The target is a bacterial DUF1653 domain-containing protein: MSMKTGLYRHYKGKDYFVFQIAHHSETHEPLVVYRCLYGDYSWWVRPMDMFTESVELAGESIARFRFVRELDEQEIRQYAAPAVGDGALE

The starting antibody Fv, numbered sequentially along its heavy (H:) and light (L:) chains, is: VH: EVQLVQSGAEVKKPGASVKVSCKASGYTFTSSAMHWVRQAPGQGLEWIGGINAYFRKIFYRRKFQGRVTMTADTSTSTVYMELSSLRSEDTAVYYCARNKHGHNFIAYWGQGTLVTVSS VL: DVQVTQSPSSLSASVGDRVTITCRSSESVDPNDHINILSWYLHKPGKAPQLLIYEISNRASGVPDRFSGSGSGTDFTLTISSLQPEDFATYYCQQTDGDDSTFGQGTKVEIK

A model of the two together, with the target as the first chain:
Amino acid sequence: MSMKTGLYRHYKGKDYFVFQIAHHSETHEPLVVYRCLYGDYSWWVRPMDMFTESVELAGESIARFRFVRELDEQEIRQYAAPAVGDGALE
Amino acid sequence: EVQLVQSGAEVKKPGASVKVSCKASGYTFTSSAMHWVRQAPGQGLEWIGGINAYFRKIFYRRKFQGRVTMTADTSTSTVYMELSSLRSEDTAVYYCARNKHGHNFIAYWGQGTLVTVSS
Amino acid sequence: DVQVTQSPSSLSASVGDRVTITCRSSESVDPNDHINILSWYLHKPGKAPQLLIYEISNRASGVPDRFSGSGSGTDFTLTISSLQPEDFATYYCQQTDGDDSTFGQGTKVEIK
Repeated sequence: MSMKTGLYRHYKGKDYFVFQIAHHSETHEPLVVYRCLYGDYSWWVRPMDMFTESVELAGESIARFRFVRELDEQEIRQYAAPAVGDGALE
Repeated sequence: EVQLVQSGAEVKKPGASVKVSCKASGYTFTSSAMHWVRQAPGQGLEWIGGINAYFRKIFYRRKFQGRVTMTADTSTSTVYMELSSLRSEDTAVYYCARNKHGHNFIAYWGQGTLVTVSS
Repeated sequence: DVQVTQSPSSLSASVGDRVTITCRSSESVDPNDHINILSWYLHKPGKAPQLLIYEISNRASGVPDRFSGSGSGTDFTLTISSLQPEDFATYYCQQTDGDDSTFGQGTKVEIK
């Protein structure tokens, strides 16, 4: 039960940074921790089975999120950097 | 409280350029996008483009590509929009607008800047 | 470019009426991703636009519960359950993919 961390591409063309696999504290379900590399670069959590699922498009089954490549250390430091704001996280 | 304060009204002739500023206060951010949206008299809201100053990402609506330039000065929390080759149909109120931090929806709007293009 | 079409362009209504405004987008919203986001704004002359509904159905802070949003796929609805005097304004839906954004053409709600 593992996934590569790094750069993923959604079938609609947007890129994401998969940072880590976490586990739900009560159910122990594996959760993908990832960041949008577009818009406001928001952070998200998604069950691993939903992250790795396929979608049907024009009669083909394709990955919702396709692994593209691993990131180097500098890229990871850049994309894993904490948000800076008004001091309140939501 | 987040505030977006825009530069004052401008009157321009066709063919000129205008540069509107938008200064954010009450909030310091590095990853929130700033948008520019306009409304011409009797018309609806029209998105022009947006800039993420921290990641240095800029997006323009295709209609404005080649005429609009967006820049940011992070040291003063100010973004700028410059629109060139002005025409009378560019007469509008220009708004800067900012996403809610960590989200992709606009939550805060500037007061608007009237730009009038007339001969 | 994403196309966003509102219906109707304008309507006349009385205080207390139920008002429904629709919005259709050329790009679908999949609840299992967050790429396409749909929001609703209120705009009165001389004022900046105001967020009403974000992410299809969530009311922004301070927005009365007579406002509700719904929809899926490409079709979305803003409903005002009982129109009040302060609700006469122009309403816009907006779709964004996080980088690019499109407003509908607006729906003007006028007093009958």

All structures and outcomes here are computed predictions, not measurements.

The first variant changes L: proline 31 to aspartate, L: isoleucine 37 to valine and L: aspartate 100 to tyrosine. None of the original residues contacts the target consistently. Is this a stronger binder than the start, or a weaker one?

Prediction: Neither. The new residues make no steady contact either, and the starting design remains the current lead.

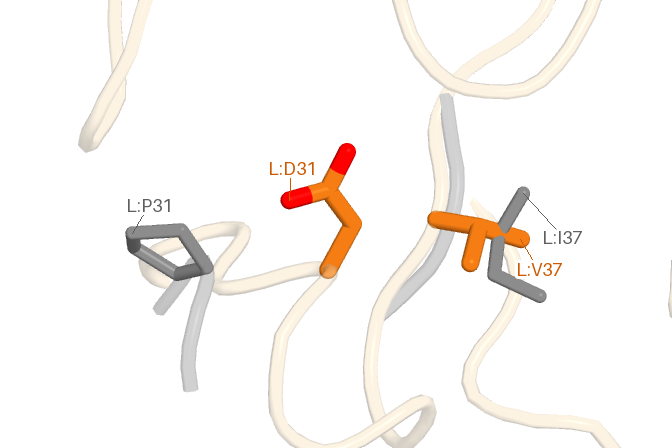
L: proline 31 to aspartate and L: isoleucine 37 to valine, overlaid on the new pose, with old side chains gray, new ones orange and no target residues (blue elsewhere) in range. In every panel, a dashed line is a polar contact in that particular model; the text counts only contacts that most of the models share.

H:Lys57 and L:Asn36 only graze target Tyr41 and Lys12, respectively. Any binding penalty from H: lysine 57 to aspartate plus L: asparagine 36 to aspartate?

Prediction: None; it's a bonus, and this becomes the current lead. H:Asp57 rests against and hydrogen-bonds to target Tyr41, while L:Asp36 forms a salt bridge with target Lys12. Either pairing could explain the gain.

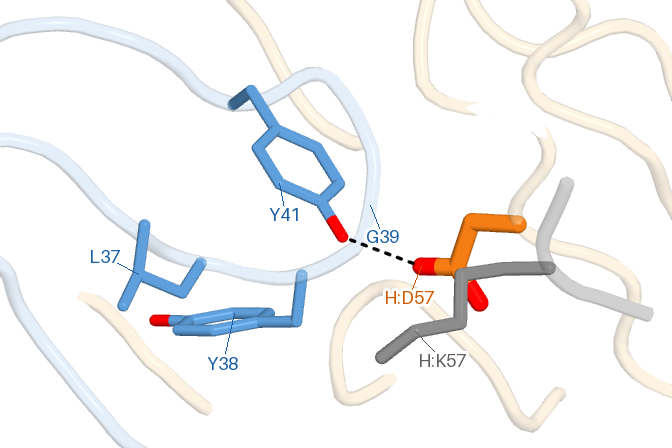
H: lysine 57 to aspartate, beside target Tyr38 and Tyr41.

H:Asn99 hydrogen-bonds to target Asp40, and H:Lys100 brushes target Asp40 and Glu90. If we introduce H: asparagine 99 to leucine and H: lysine 100 to glutamine, should we expect improvement?

Prediction: No, expect a decline. Leucine still meets target Asp40 but cannot hydrogen-bond to it, and glutamine hardly reaches it. Removing a donor and a positive charge near an acid probably hurts.

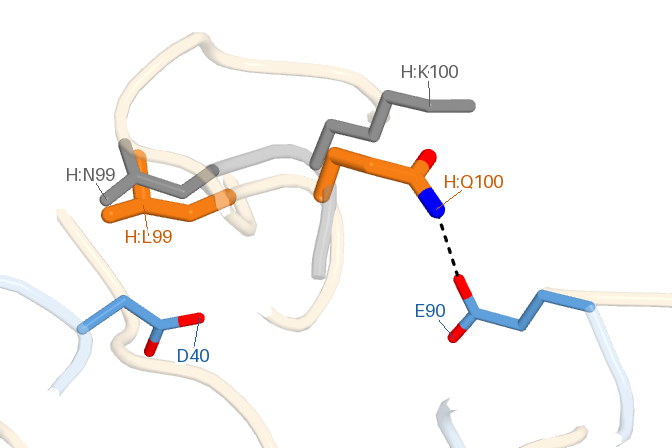
H: asparagine 99 to leucine and H: lysine 100 to glutamine, with target Asp40 and Glu90.

H:Asp57 hydrogen-bonds to target Tyr41, and L:Asp97 salt-bridges target Lys14. What would you anticipate from H: aspartate 57 to histidine with L: aspartate 97 to leucine?

Prediction: An improvement, and both mutations join the current lead. Histidine lies against target Tyr41, and leucine against target Lys12. Packing on a ring and a lysine's hydrocarbon stem may outweigh the lost polar bonds, though neither mutation is tested alone.

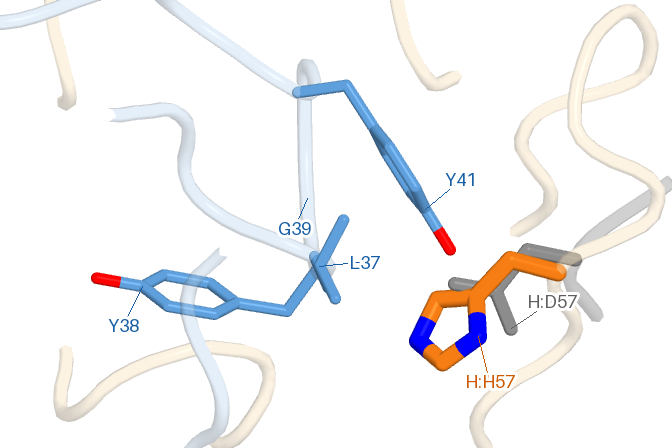
H: aspartate 57 to histidine, near target Tyr38 and Tyr41.

H:Ser32 skims target Asp40, L:Val29 skims target Lys12, and L:Ile35 sits against target His10, Lys12 and Lys14. Do H: serine 32 to arginine, L: valine 29 to isoleucine and L: isoleucine 35 to leucine together improve, impair or maintain binding?

Prediction: They likely maintain it, so the current lead stays. Arginine leans on target Asp40, L:Ile29 remains peripheral, and leucine keeps target His10 and Lys14 but loses Lys12. Small gains and losses may cancel.

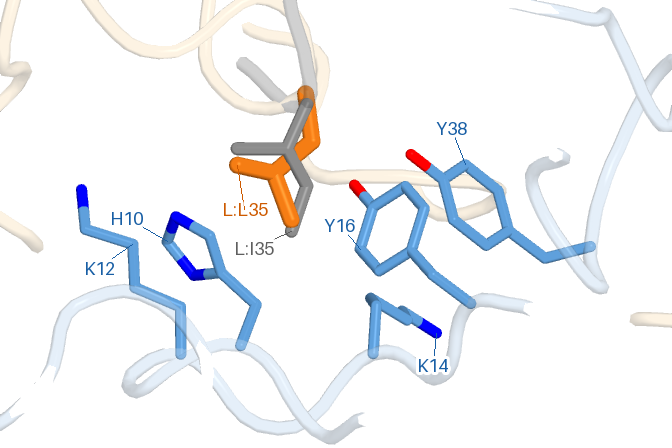
L: isoleucine 35 to leucine, among target His10, Lys12 and Lys14.

H:Tyr27 has no steady partner, H:Thr28 grazes target Val84 through Asp86, and H:His103 grazes target Asp40. In what direction, if any, do H: tyrosine 27 to leucine, H: threonine 28 to valine and H: histidine 103 to tyrosine move binding?

Prediction: It stays put, as does the current lead. All three remain marginal to the interface, and new hydrogen bonds from H:Ser32 and H:Gly102 bring no evident benefit.

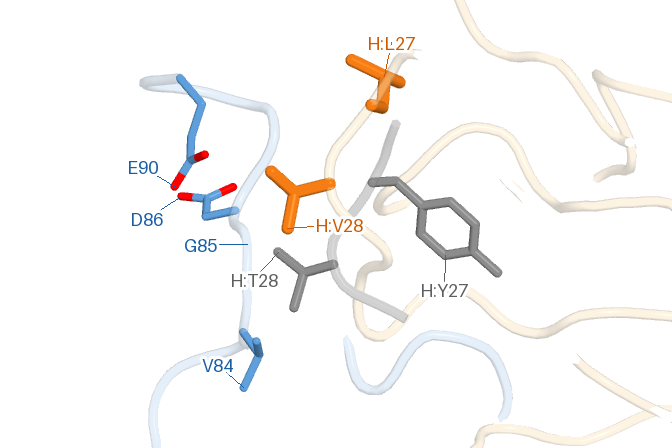
H: threonine 28 to valine and H: tyrosine 27 to leucine, near target Val84, Gly85 and Asp86.

L:His34 nestles among target Tyr16, Tyr34 and Trp44. L:Asp99 salt-bridges target Lys14, touches Tyr38 and hydrogen-bonds to the Gly39 backbone. Do L: histidine 34 to phenylalanine and L: aspartate 99 to arginine make a stronger binder or a weaker one?

Prediction: A much weaker one. Phenylalanine loses the aromatic contacts, and arginine pairs with target Asp15, close to the like-charged target Arg9. Reversing the charge that complements target Lys14 is a plausible cause, though both mutations may contribute.

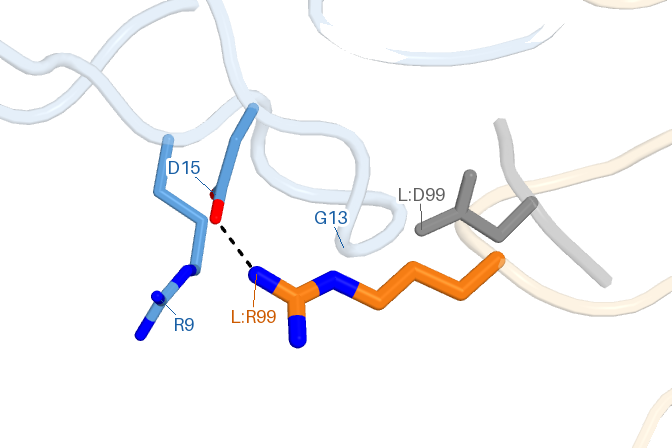
L: aspartate 99 to arginine, with the old binder overlaid on the new pose, near target Arg9 and Asp15.

L:Asp30 pairs with target Arg64, as L:Asp99 does with target Lys14. Any binding penalty from L: aspartate 30 to threonine and L: aspartate 99 to glycine?

Prediction: Yes, a penalty. Threonine hydrogen-bonds to target Lys12, and glycine only brushes target Tyr38 and Gly39. That seems poor compensation for two salt bridges.

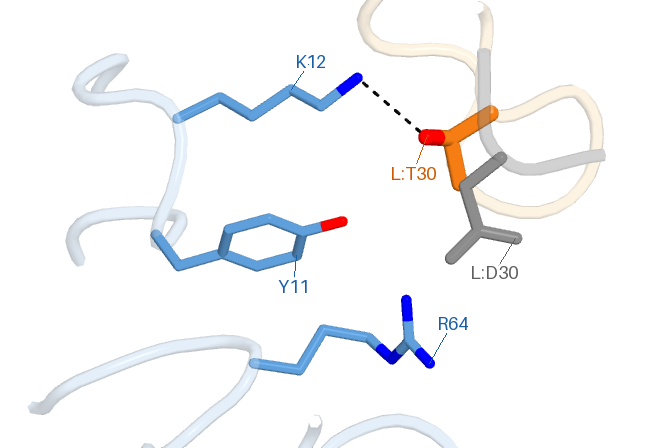
L: aspartate 30 to threonine, with target Tyr11, Lys12 and Arg64.

H:Ile58 makes no lasting contact, while L:Asp36 salt-bridges target Lys12. Should we expect improvement from H: isoleucine 58 to threonine and L: aspartate 36 to asparagine?

Prediction: No, expect no meaningful change; neither mutation is kept. Threonine finds no partner and asparagine gives up the bridge, but L:Glu27 now pairs with target Lys12, perhaps covering the loss.

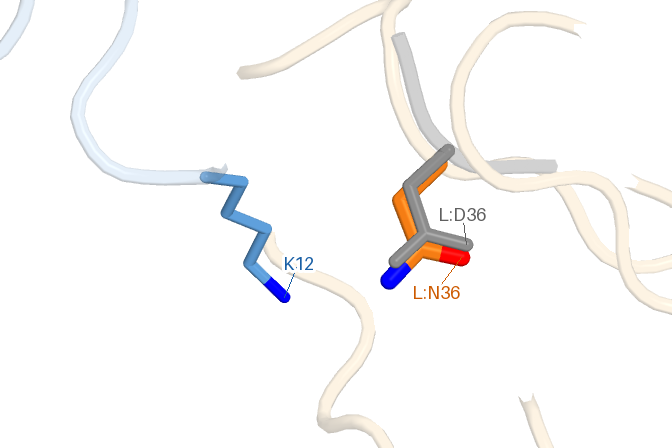
L: aspartate 36 to asparagine, beside target Lys12.

H:Ser31 lightly touches target Asp40, Ala83 and Val84, and the H:Ala33 backbone hydrogen-bonds to target Asp40. If you try H: serine 31 to phenylalanine with H: alanine 33 to asparagine, what do you anticipate?

Prediction: A decline. Phenylalanine settles on target Pro82 and Ala83, and asparagine on target Gly39. However, the backbone bond disappears, as does the bond from H:Asn52 to target Gly39. The extra bulk may disturb a close fit around this loop.

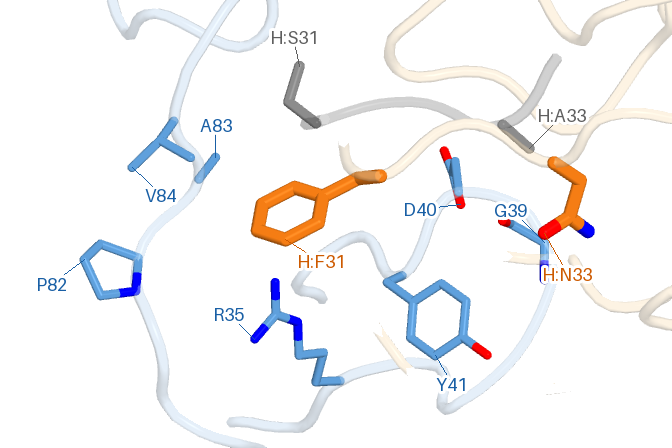
H: serine 31 to phenylalanine and H: alanine 33 to asparagine, with target Gly39, Asp40, Pro82 and Ala83.

L:Asp36 and L:Asp99 bridge to target Lys12 and Lys14, respectively. Does L: aspartate 36 to asparagine, combined with L: aspartate 99 to asparagine, improve, impair or maintain binding?

Prediction: It likely impairs binding severely. Both bridges vanish, although L:Asn99 keeps the hydrogen bond to target Gly39 and L:Glu27 again reaches target Lys12. Since L:Asn36 is tolerated in an earlier variant, the missing charge of L:Asp99 is the main suspect.

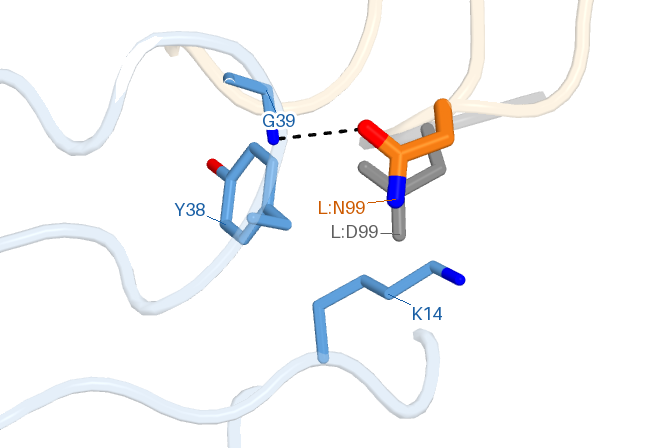
L: aspartate 99 to asparagine, near target Lys14, Tyr38 and Gly39.

H:Ser32 grazes target Asp40, L:His34 contacts target Tyr16, Tyr34 and Trp44, and L:Ile37 has no steady partner. Which way, if any, do H: serine 32 to histidine, L: histidine 34 to tyrosine and L: isoleucine 37 to methionine move binding?

Prediction: Upward, and all three enter the current lead. Histidine presses against target Asp40, tyrosine merely brushes target Trp44, and methionine has no steady contact. Nearby, L:Asp30 gains a hydrogen bond to target Tyr11. Such adjustments may help, but with the aromatic packing lost, contacts don't fully explain the gain.

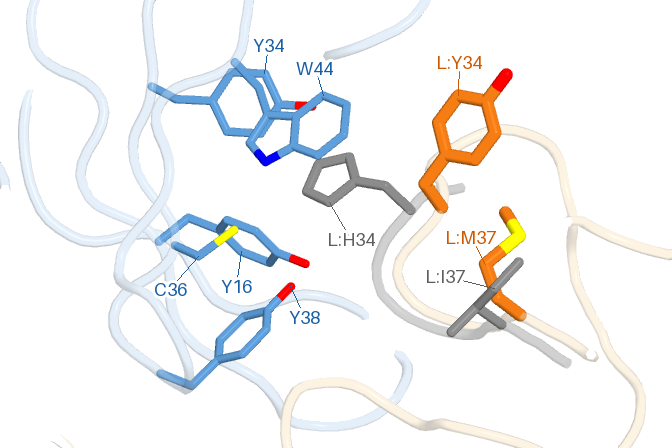
L: histidine 34 to tyrosine and L: isoleucine 37 to methionine, with target Tyr16, Tyr34 and Trp44.

H:Ser31 and L:Val29 scarcely reach target Asp40 and Lys12, respectively. With H: serine 31 to lysine and L: valine 29 to lysine, is the binder stronger or weaker?

Prediction: Weaker. H:Lys31 rests on target Ala83, L:Lys29 only grazes target Lys12, and L:Asp30 loses its bond to target Tyr11. Adding positive charge beside a target lysine may be part of the cost.

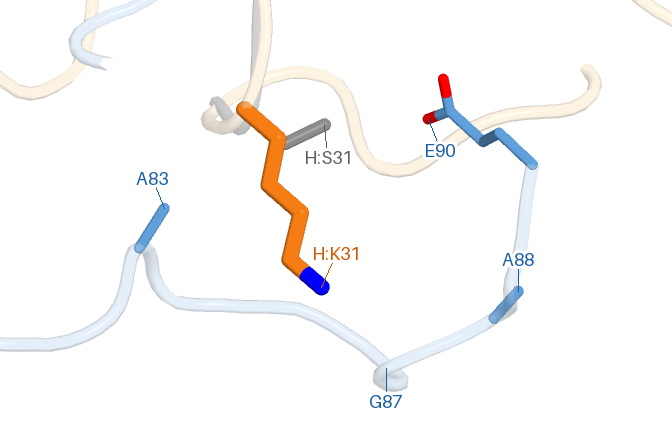
H: serine 31 to lysine, near target Ala83 and Glu90.

H:Ala33 contacts target Gly39 and Asp40, while L:Ile35 lies against target His10 and Lys14. Any penalty from H: alanine 33 to lysine and L: isoleucine 35 to glutamate?

Prediction: Yes, a large one. Lysine preserves alanine's contacts, but glutamate shifts to target Tyr16, Tyr34, Cys36 and Trp44, and both L:Asp36 and L:Asp99 lose their salt bridges. Replacing a hydrophobic anchor with a charge may rearrange the light-chain loops.

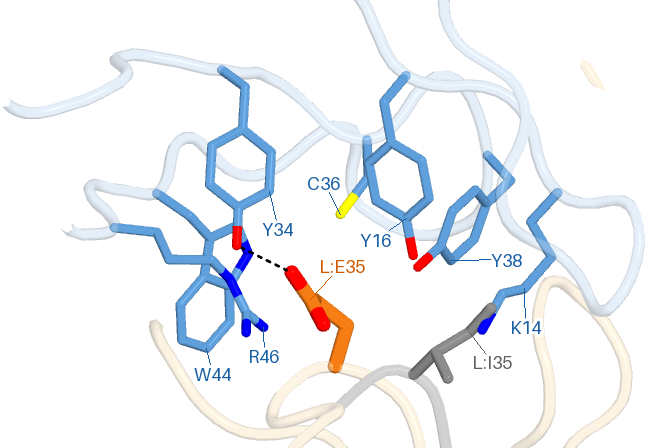
L: isoleucine 35 to glutamate, among target Lys14, Tyr16, Tyr34 and Trp44.

H:His32 touches target Asp40, H:His57 sits against target Tyr38 and Tyr41, and L:Asp36 pairs with target Lys12. Should H: histidine 32 to serine, H: histidine 57 to lysine and L: aspartate 36 to asparagine improve the binder?

Prediction: No, expect a steep decline. Serine and asparagine make only glancing contacts, and lysine trades the tyrosine packing for a hydrogen bond to the target's Leu37 backbone. L:Asp99 also loses its bridge to target Lys14. These losses probably add up.

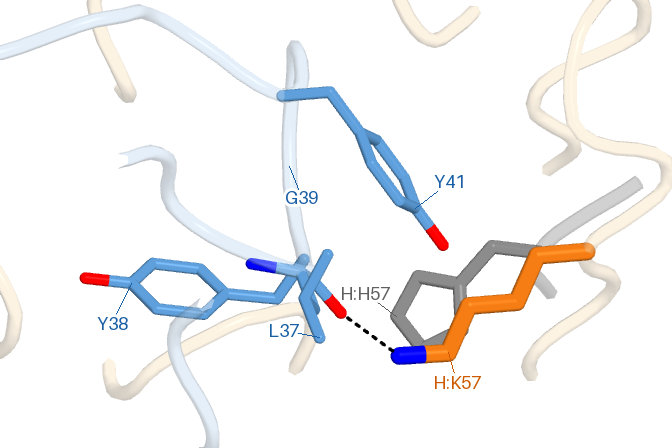
H: histidine 57 to lysine, beside target Leu37, Tyr38 and Tyr41.

The best design overall carries H:His32, H:His57, L:Tyr34, L:Asp36, L:Met37 and L:Leu97. It has a confidently modelled interface and is predicted to bind far better than the start: VH: EVQLVQSGAEVKKPGASVKVSCKASGYTFTSHAMHWVRQAPGQGLEWIGGINAYFRHIFYRRKFQGRVTMTADTSTSTVYMELSSLRSEDTAVYYCARNKHGHNFIAYWGQGTLVTVSS VL: DVQVTQSPSSLSASVGDRVTITCRSSESVDPNDYIDMLSWYLHKPGKAPQLLIYEISNRASGVPDRFSGSGSGTDFTLTISSLQPEDFATYYCQQTLGDDSTFGQGTKVEIK

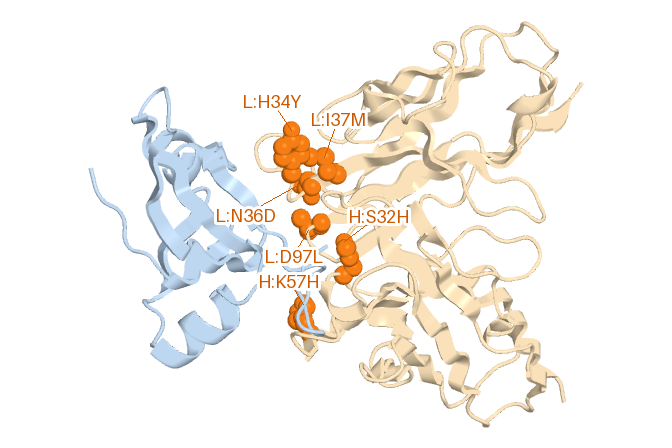
The final complex, with the target pale blue, the binder pale orange and mutated side chains as orange spheres.

For this target, the predictions favor light-chain acids facing its basic residues. The clearest case is L:Asp99, as every variant that loses its bridge to target Lys14 fares worse. L:Asp30 and L:Asp33 pair with target Arg64, while L:Asp36 pairs with target Lys12 but appears more replaceable. Hydrophobic side chains suit L:35, against target His10 and Lys14, and L:97, against target Lys12.

On the heavy chain, the predictions favor a close fit around target Tyr38 through Tyr41. Rings at H:32, H:55 and H:57 supply packing, and the small H:Ala33 and polar H:Asn52 supply hydrogen bonds. Although mutations are only tested in groups, the results advise against neutralizing or reversing L:Asp99, putting charge at L:35 or lysine at L:29, enlarging H:31 and H:33, and stripping polar partners from target Asp40.